# Recognizing a mixed surface on a Rosaceae kinase

A patch that combines aromatic side chains, acidic groups and an exposed strand edge poses a layered chemical problem: a binder must cover the nonpolar parts without depriving the polar ones of hydrogen bonds. Here the patch belonged to a putative non-specific serine/threonine protein kinase from Rosaceae, possibly a single domain of it, and the binder was an 81-residue miniprotein. All structures and binding outcomes were computed estimates, and none was measured.

Target sequence: MVYDHCIAHLSASLSPPLHFLDSITPNQTIKDGDVLVSSRKLFVLRFFSPGNSGKSYVGVWYNKVPERTSVWVANRDNHVNDSFGLLVIDADGGLVIYGKDRKLPLWSANVTLSSPKNSVAKLLDTGNFVLFENGRSLWEGFDYPSNTMLPLMKIGLNR

Starting binder: MKVKFNEPFPSEEAEFIAQFAFALAFHLIMKHGYKKVTANWPVEGEEYTLILTRKSEDTLELTIKTKDQERTQTVDIKDVQ

Structure prediction before any mutation:
């Protein structure tokens, strides 16, 4: 019964839910328990809580390895204190994470959308999470290498 | 995007994490103009270092190091998908 509900929720009979398992549009949200999966199923994006800390984060994982190996975390510095986090496309912040009260963003991509209806946030097969507007990249997770959370991965940059 | 590594990795996991490190480094070089990006991580008990260096408008130098090995290859930017 639970397996059948999971299959129905994922729309396996016709297509993945909304035909874009790797992305969300402005009418879609990511909540605790939801997942994005990159096109070739290499990466996943979801809310997670390390250990039983009660602190929740949005992160990207390598789909083919144990889930304890996250590669990037959006709200690294500002956790959600519960399991009611919401990741959404927002005209004033681009991509925003809200907590339970939906009032103050806990995290924002800090980009303003001029045409929100033509935007999509997509998880790529590189592990990059990208906000597009009118087909142009406005924000990319790869621009923030310090948010990489693979244990002990260190990034050095030289000009 | 993927790079073709000239030498095999000991596992699919080791290669996949190296591909991720490459993709991140490549993005930073191409979009943000860094000349050199170094990524350093452990996997399966081995410490890896990836160094990606811009050598020309058309080429990168990719070095992958472990404790006992170092290997270097040239990457043509147009061959990166």
């Amino acid at each position: 019964m639970v397996y059948d509900h999971c299959i129905a929720h994922l729309s396996a009979s016709l297509s993945p839910p909304l035909h874009f398992l790797d992305s969300i549009t402005p009418n879609q949200t990511i909540k605790d328990g939801d997942v994005l999966v990159s096109s070739r199923k290499l990466f996943v994006l979801r809310f997670f809580s390390p250990g039983n800390s009660g602190k929740s984060y949005v992160g990207v994982w390598y789909n083919k390895v144990p889930e304890r190996t996250s590669v990037w975390v959006a709200n690294r510095d500002n956790h959600v204190n519960d399991s009611f986090g919401l990741l959404v496309i927002d005209a004033d912040g681009g991509l925003v994470i809200y907590g339970k009260d939906r009032k103050l963003p806990l995290w924002s991509a800090n980009v303003t959308l001029s045409s929100p209806k033509n935007s999509v946030a997509k998880l790529l097969d590189t592990g990059n999470f990208v906000l597009f507007e009118n087909g142009r990249s406005l924000w990319e997770g790869f621009d923030y290498p310090s948010n990489t959370m693979l244990p002990l991965m260190k990034i050095g940059l030289n000009r | 995007m993927k790079v073709k590594f000239n030498e095999p990795f000991p596992s699919e996991e080791a290669e996949f994490i190296a591909q991720f490190a490459f993709a991140l480094a490549f993005h930073l070089i191409m979009k943000h103009g860094y000349k050199k990006v170094t990524a350093n991580w452990p996997v399966e008990g081995e410490e890896y270092t990836l160094i990606l260096t811009r050598k020309s408008e058309d080429t990168l130098e990719l070095t992958i190091k472990t404790k006992d090995q170092e290997r270097t290859q040239t990457v043509d930017i147009k061959d990166v998908q």

The binder laid its first helix across target residues Tyr62, Phe43 and Phe142 toward the acidic Glu140 and Asp143. Its first strand paired with the target backbone from Lys154 to Asn158. Each mutant was made from the running best, initially this design, and compared with it. Replacements always refer to the binder.

## The helix face and its neighboring strand

The double replacement Phe16→Ala and His32→Asn left predicted affinity about the same, and the starting design was kept. Near the beginning of the helix, Phe16 had rested against target Leu42, Phe43 and Tyr62, whereas alanine only grazed Tyr62. At the far end, Asn32 retained a backbone hydrogen bond to target Arg159 but lost histidine's bond to Asp143, and binder Lys31 lost its salt bridge to that aspartate. The contacts did not explain why these losses cost so little.

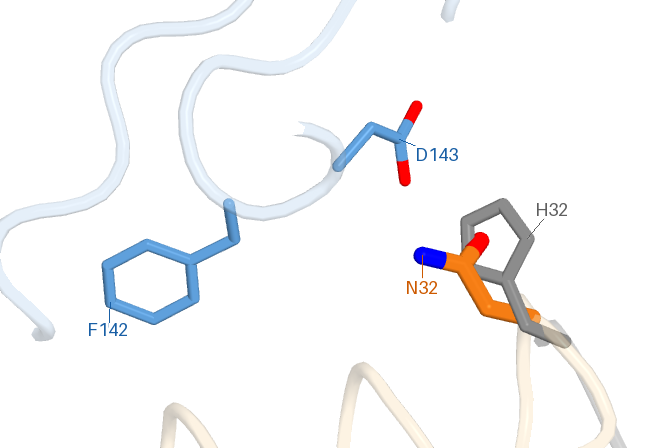
His32→Asn beside target Phe142 and Asp143, with the old side chain in gray, the new one in orange and target residues in blue. Here and below, any dashes link polar atoms that lie close in one sampled model; a bond that most other predictions lack is treated as absent in the text.

With Phe20→Leu and Pro42→Phe, computed binding went down sharply. From mid-helix, Phe20 had reached target Phe43, Val71, Phe142 and Met153; leucine held only Val71. On the strand, Phe42 largely gave up proline's contact with target Leu152. Either loss could have contributed.

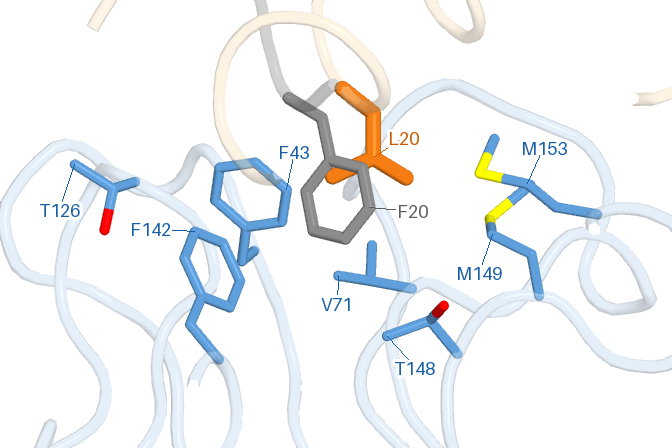
Phe20→Leu among target Phe43, Val71, Phe142 and Met153.

Leu24→Met with Lys35→Trp gave a weaker modelled interaction. On the helix, methionine kept leucine's contacts with target Phe142 and Ile155 and added Pro145 and Thr148. On the strand, tryptophan preserved the backbone pairing and lay against target Asn158 as well as Arg159. Binder Pro42 lost touch with target Leu152, but the broader contacts at the replaced positions offered no clear reason for the decline.

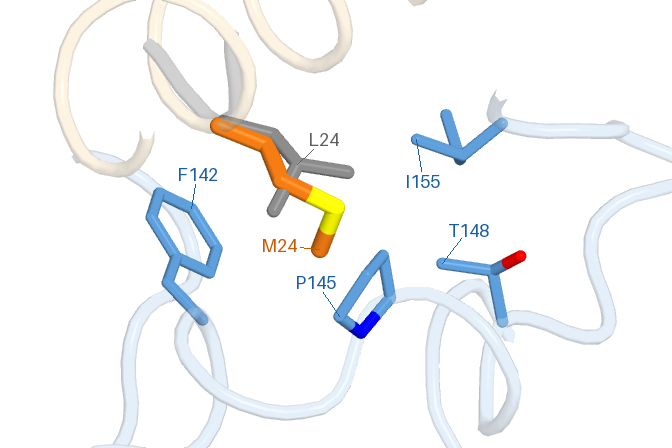
Leu24→Met with target Phe142, Pro145, Thr148 and Ile155.

Ala39→Leu, on the strand, made no appreciable difference to predicted affinity and was not retained. Leucine reached target Met153 and Ile155, where alanine had made little contact. Binder Val37 also gained Ile155 while Leu24 lost it, so packing may simply have been redistributed.

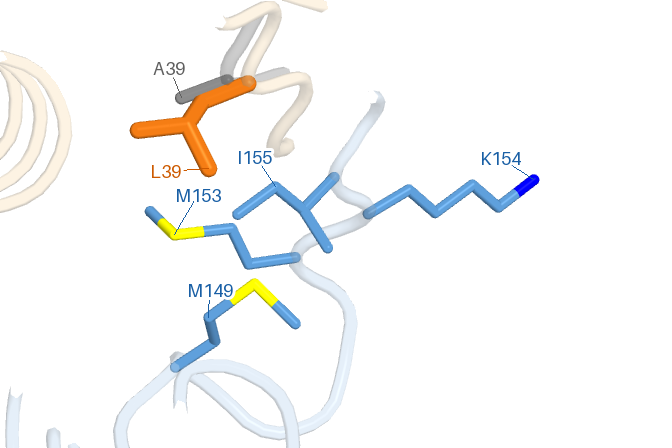
Ala39→Leu beside target Met153, Lys154 and Ile155.

Tyr34→Arg, in the loop joining helix to strand, was expected to hurt binding. Arginine kept tyrosine's contacts with target Leu157 and Asn158 but not Arg159, whose like charge may have repelled it. Backbone hydrogen bonds from binder His32 to Arg159 and from Lys35 to Asn158 also disappeared, suggesting that the tyrosine had helped position this turn.

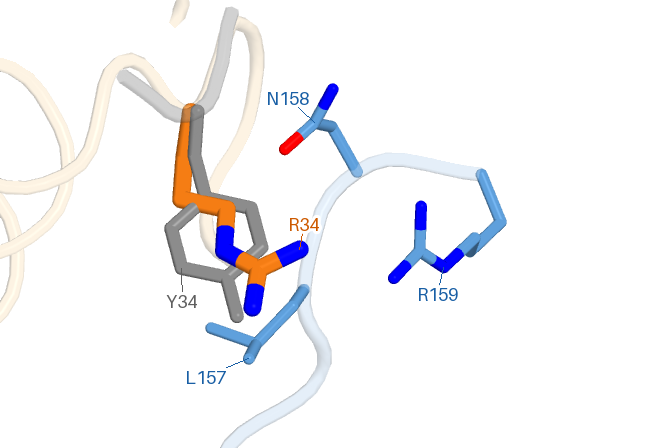
Tyr34→Arg next to target Leu157, Asn158 and Arg159.

## Around target Tyr62 and Phe142

Predicted affinity was higher with Glu13→Leu and Ile17→His, and this mutant became the running best. Early in the helix, Leu13 added target Tyr62 to glutamate's contact with Val65. Ile17 had scarcely reached target Met153, but histidine lay against Tyr62 and Leu150, made a backbone hydrogen bond with Tyr62 and bonded to Glu67. A polar ring plausibly suited this meeting of aromatic and acidic groups, although the comparison could not divide the credit.

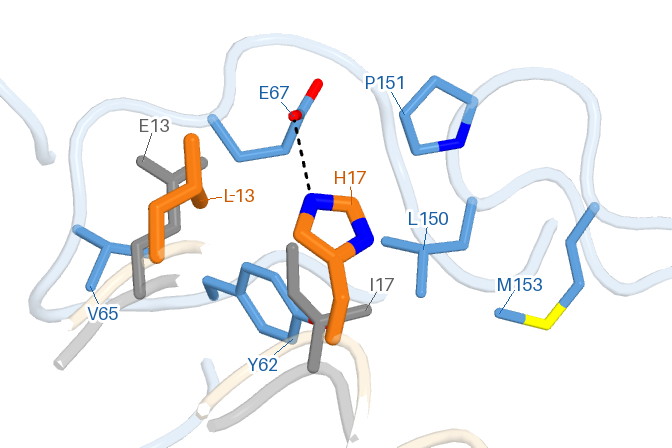
Ile17→His and Glu13→Leu near target Tyr62, Val65, Glu67 and Leu150.

Phe20→Met on its own made the modelled interaction much weaker. In the running best, the ring touched target Phe43, Tyr62, Val71, Phe142, Thr148 and Leu150; methionine retained only Phe43 and Val71. Binder residues 12, 13 and 16 lost contacts too. As the leucine mutant had hinted, this hollow seemed to require a broad, rigid ring, and hydrophobicity alone was insufficient.

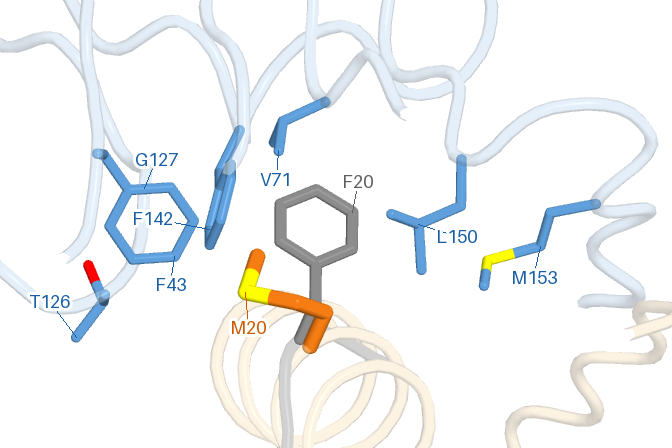
Phe20→Met among target Phe43, Val71, Phe142 and Leu150.

The pair Glu12→Asp and Phe16→Glu was far inferior by the score. The shorter Asp12 no longer reached target Val65. Glu16 still touched target Tyr62 but lost Leu42, Val65 and the backbone hydrogen bond to Tyr62. Since alanine had been tolerated at 16 in an earlier pairing, charge against a nonpolar surface was a likelier cause than loss of the ring, though Asp12 may have contributed.

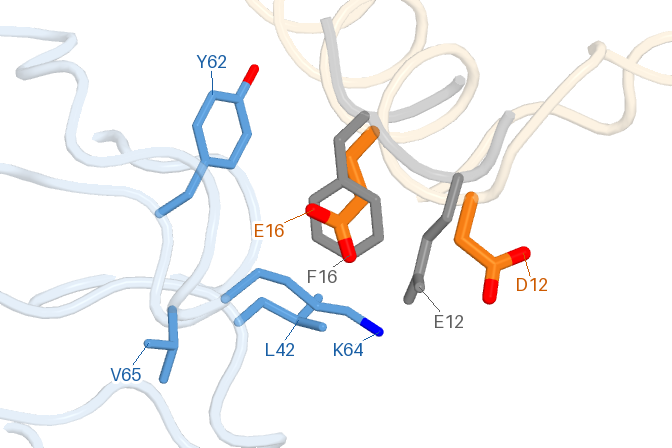
Phe16→Glu and Glu12→Asp with target Leu42, Tyr62 and Val65.

Computed binding went down steeply for Ala23→Thr with Asn40→Ile. On the helix, threonine added target Phe142 to alanine's contact with Thr126, while the strand's backbone bond from position 40 to target Lys154 survived. Farther away, binder Leu13 lost target Tyr62 and Val65, and Phe16 lost its bond to Tyr62. The branched threonine might have displaced the helix, but its effect was not isolated.

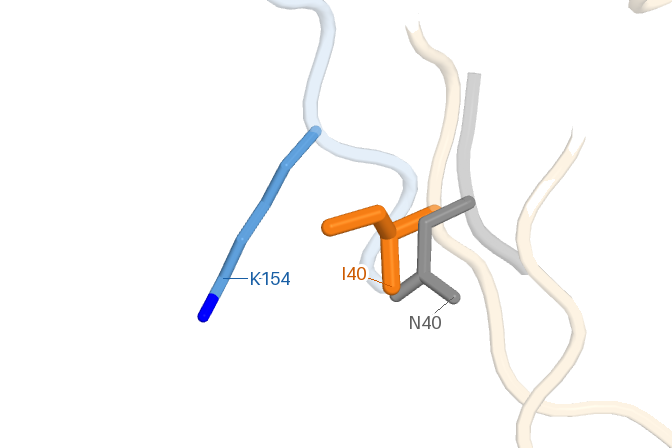
Asn40→Ile opposite target Lys154.

Together, His17→Met and Ala39→Asp were expected to hurt considerably. Methionine kept target Leu150 but surrendered histidine's interactions with Tyr62 and Glu67. Asp39 placed a carboxylate against target Met153, where shedding water would probably be costly. Both replacements offered plausible explanations.

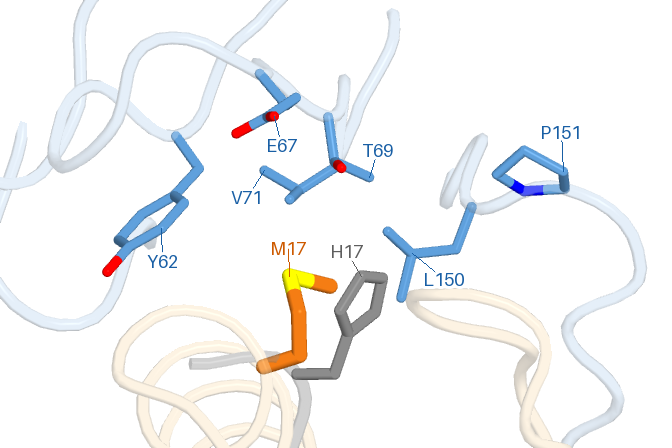
His17→Met near target Tyr62, Glu67 and Leu150.

For His17→Pro with His27→Asn, predicted affinity was far lower. No reliable bound arrangement emerged, so the new contacts could not be read. His17 had engaged target Tyr62, Glu67 and Leu150, while His27 had lain against Glu140 and Phe142 and bonded to Asp143. Proline, lacking a backbone NH, may also have disrupted the helix.

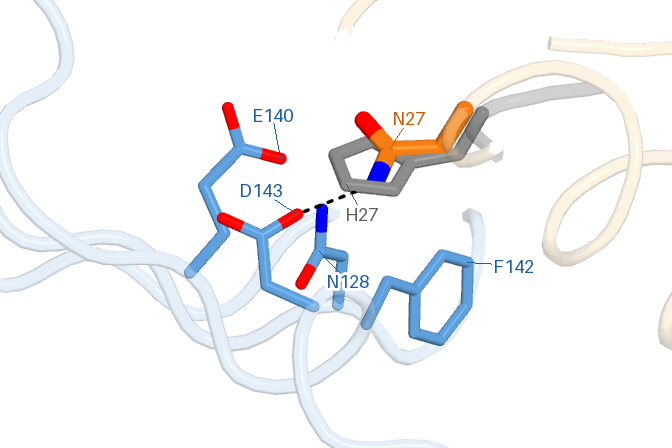
His27→Asn with target Glu140, Phe142 and Asp143.

## Along the helix and strand edge

Leu28→Phe strengthened the modelled interaction and was carried into the running best. Late in the helix, leucine had by now only brushed target Phe142, Pro145, Ile155 and Leu157. The larger ring settled against Asp143, Pro145 and Leu157, apparently filling spare room. The gain came even though binder His17 lost its backbone bond with target Tyr62.

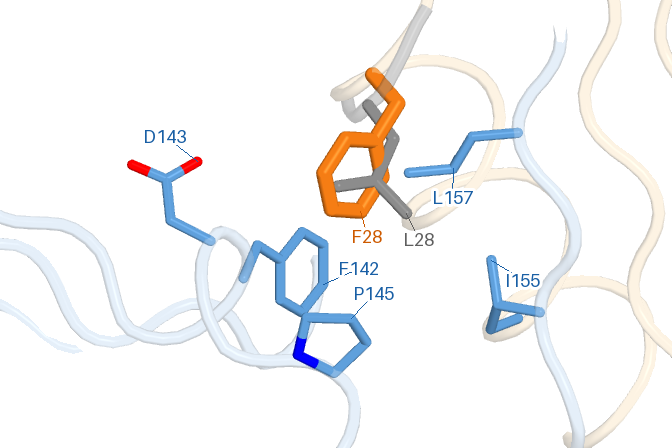
Leu28→Phe among target Asp143, Pro145 and Leu157.

Computed binding held level with Asn40→Thr, so asparagine stayed. Both residues paired with target Lys154 through the backbone. Isoleucine had kept that bond too, which suggested that it depended little on the side chain.

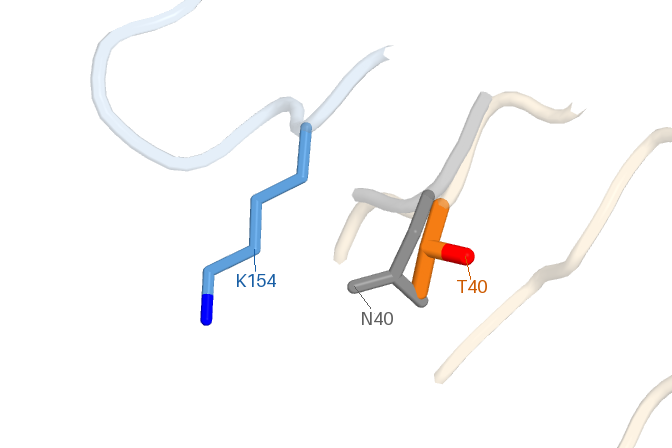
Asn40→Thr opposite target Lys154.

The mutant carrying Phe16→Leu and Phe20→Tyr was superior by the score and became the running best. Leu16 kept the contacts with target Tyr62 and Val65 and restored a backbone hydrogen bond to Tyr62. Tyr20 preserved the aromatic fit against target Phe43, Tyr62, Val71, Phe142 and Leu150, though it lost Thr148 and Met153. Its hydroxyl showed no hydrogen bond to the target, and neither replacement could be credited alone.

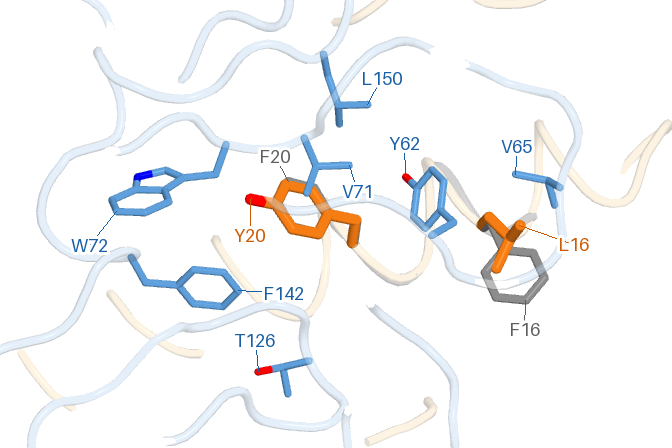
Phe20→Tyr and Phe16→Leu with target Tyr62, Val65, Val71 and Phe142.

Phe28→Gln with Gln81→Lys lowered predicted affinity. Gln28 kept target Leu157 and bonded to the backbone of Phe142, but gave up the ring's contacts with Asp143 and Pro145. Binder Tyr20 gained a bond to the backbone of target Val71. At the C terminus, a faint contact with target Arg40 vanished. The new hydrogen bonds apparently did not repay the lost packing, although Lys81 could have shared responsibility.

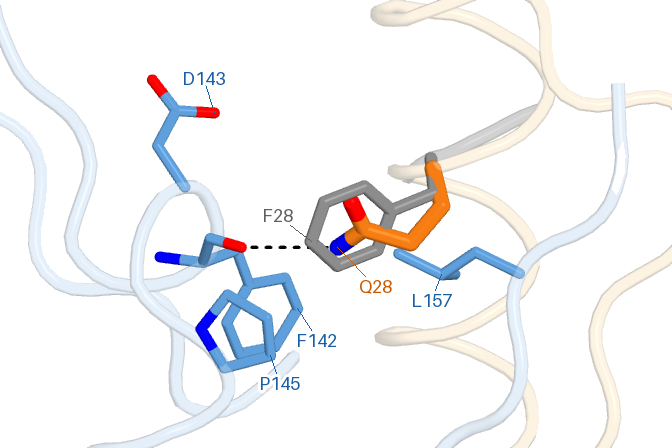
Phe28→Gln beside target Phe142, Asp143, Pro145 and Leu157.

When His17→Ile restored the original residue, computed binding went down. Isoleucine touched target Tyr62 and Leu150 but could not reproduce histidine's hydrogen bond to Tyr62, and binder Phe28 lost contact with target Asp143. This single replacement supported a role for histidine's polar ring in the earlier gain.

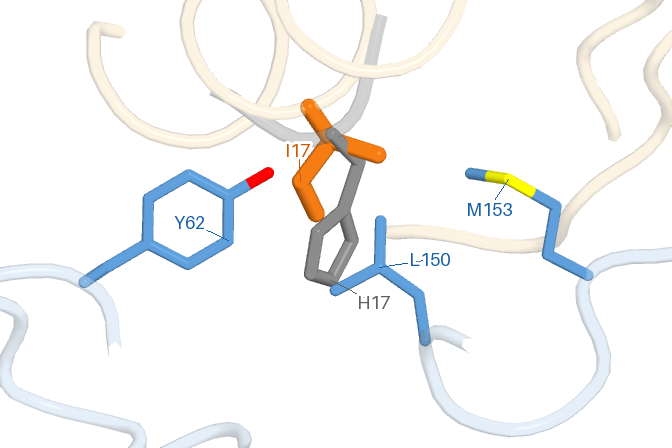
His17→Ile near target Tyr62, Leu150 and Met153.

## The periphery of the interface

The modelled interaction became far weaker with Met1→Phe and His27→Glu, and the complex could not be placed with confidence. The N-terminal methionine had touched target Thr126. Glutamate at 27 would have faced target Glu140 and Asp143, replacing a hydrogen-bond donor with a like charge. Repulsion was plausible, but the asparagine mutant had also lost its placement, so losing histidine itself may have mattered. Neither mutant changed position 27 alone.

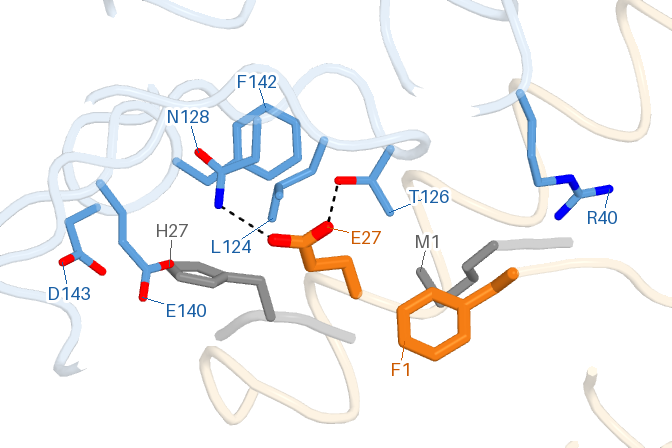
His27→Glu and Met1→Phe with target Thr126, Glu140, Phe142 and Asp143.

Glu12→Ile was expected neither to help nor to hurt, and it was not kept. At the start of the helix, glutamate had only skimmed target Val65, and isoleucine found no lasting partner. The position appeared to lie at the margin of the site.

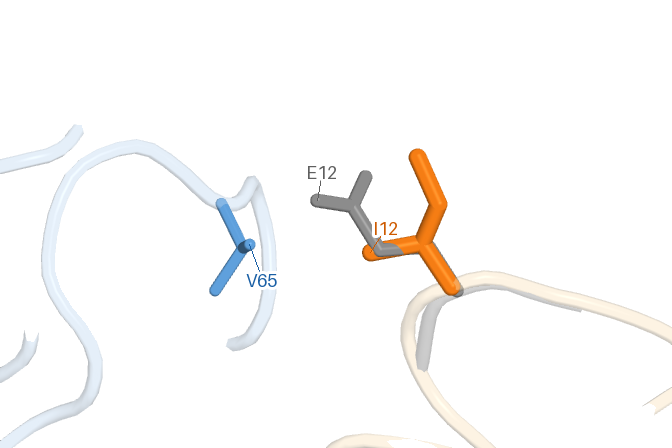
Glu12→Ile near target Val65.

## The assembled interface

The best design overall carried Glu13→Leu, Phe16→Leu, Ile17→His, Phe20→Tyr and Leu28→Phe. Its predicted affinity was far higher than that of the starting binder, and its interface was modelled with confidence.

Final binder: MKVKFNEPFPSELAELHAQYAFALAFHFIMKHGYKKVTANWPVEGEEYTLILTRKSEDTLELTIKTKDQERTQTVDIKDVQ

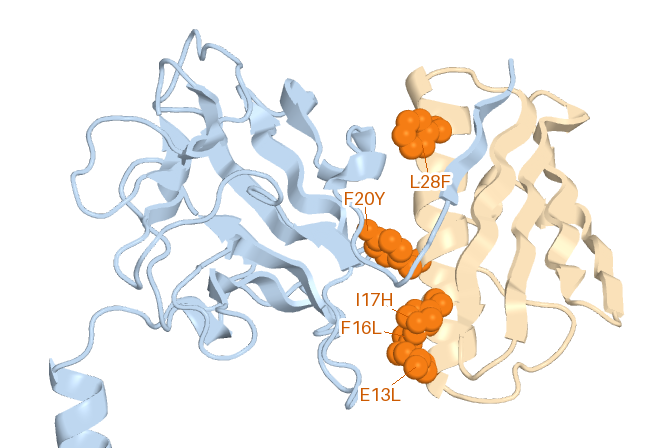
The whole final complex, with the target in pale blue, the binder in pale orange and side chains that differ from the start as orange spheres.

The predictions favored an aromatic ring at binder position 20, in the hollow formed by target Phe43, Val71 and Phe142, and another at 28, against Pro145 and Leu157. Around target Tyr62, they favored histidine at 17, with nonpolar residues at 13 and 16. Binder His27 and Lys31 complemented target Glu140 and Asp143, Tyr34 appeared to support the turn, and strand residues 35, 36, 38 and 40 supplied backbone pairing. Extra hydrophobic bulk at 12 or 39 brought no predicted gain.

The clearest replacements to avoid were methionine at 20, isoleucine at 17 and arginine at 34. Paired replacements also cautioned, less conclusively, against acids at 16, 27 or 39, proline at 17, leucine at 20, threonine at 23, glutamine at 28, and methionine at 24 combined with tryptophan at 35.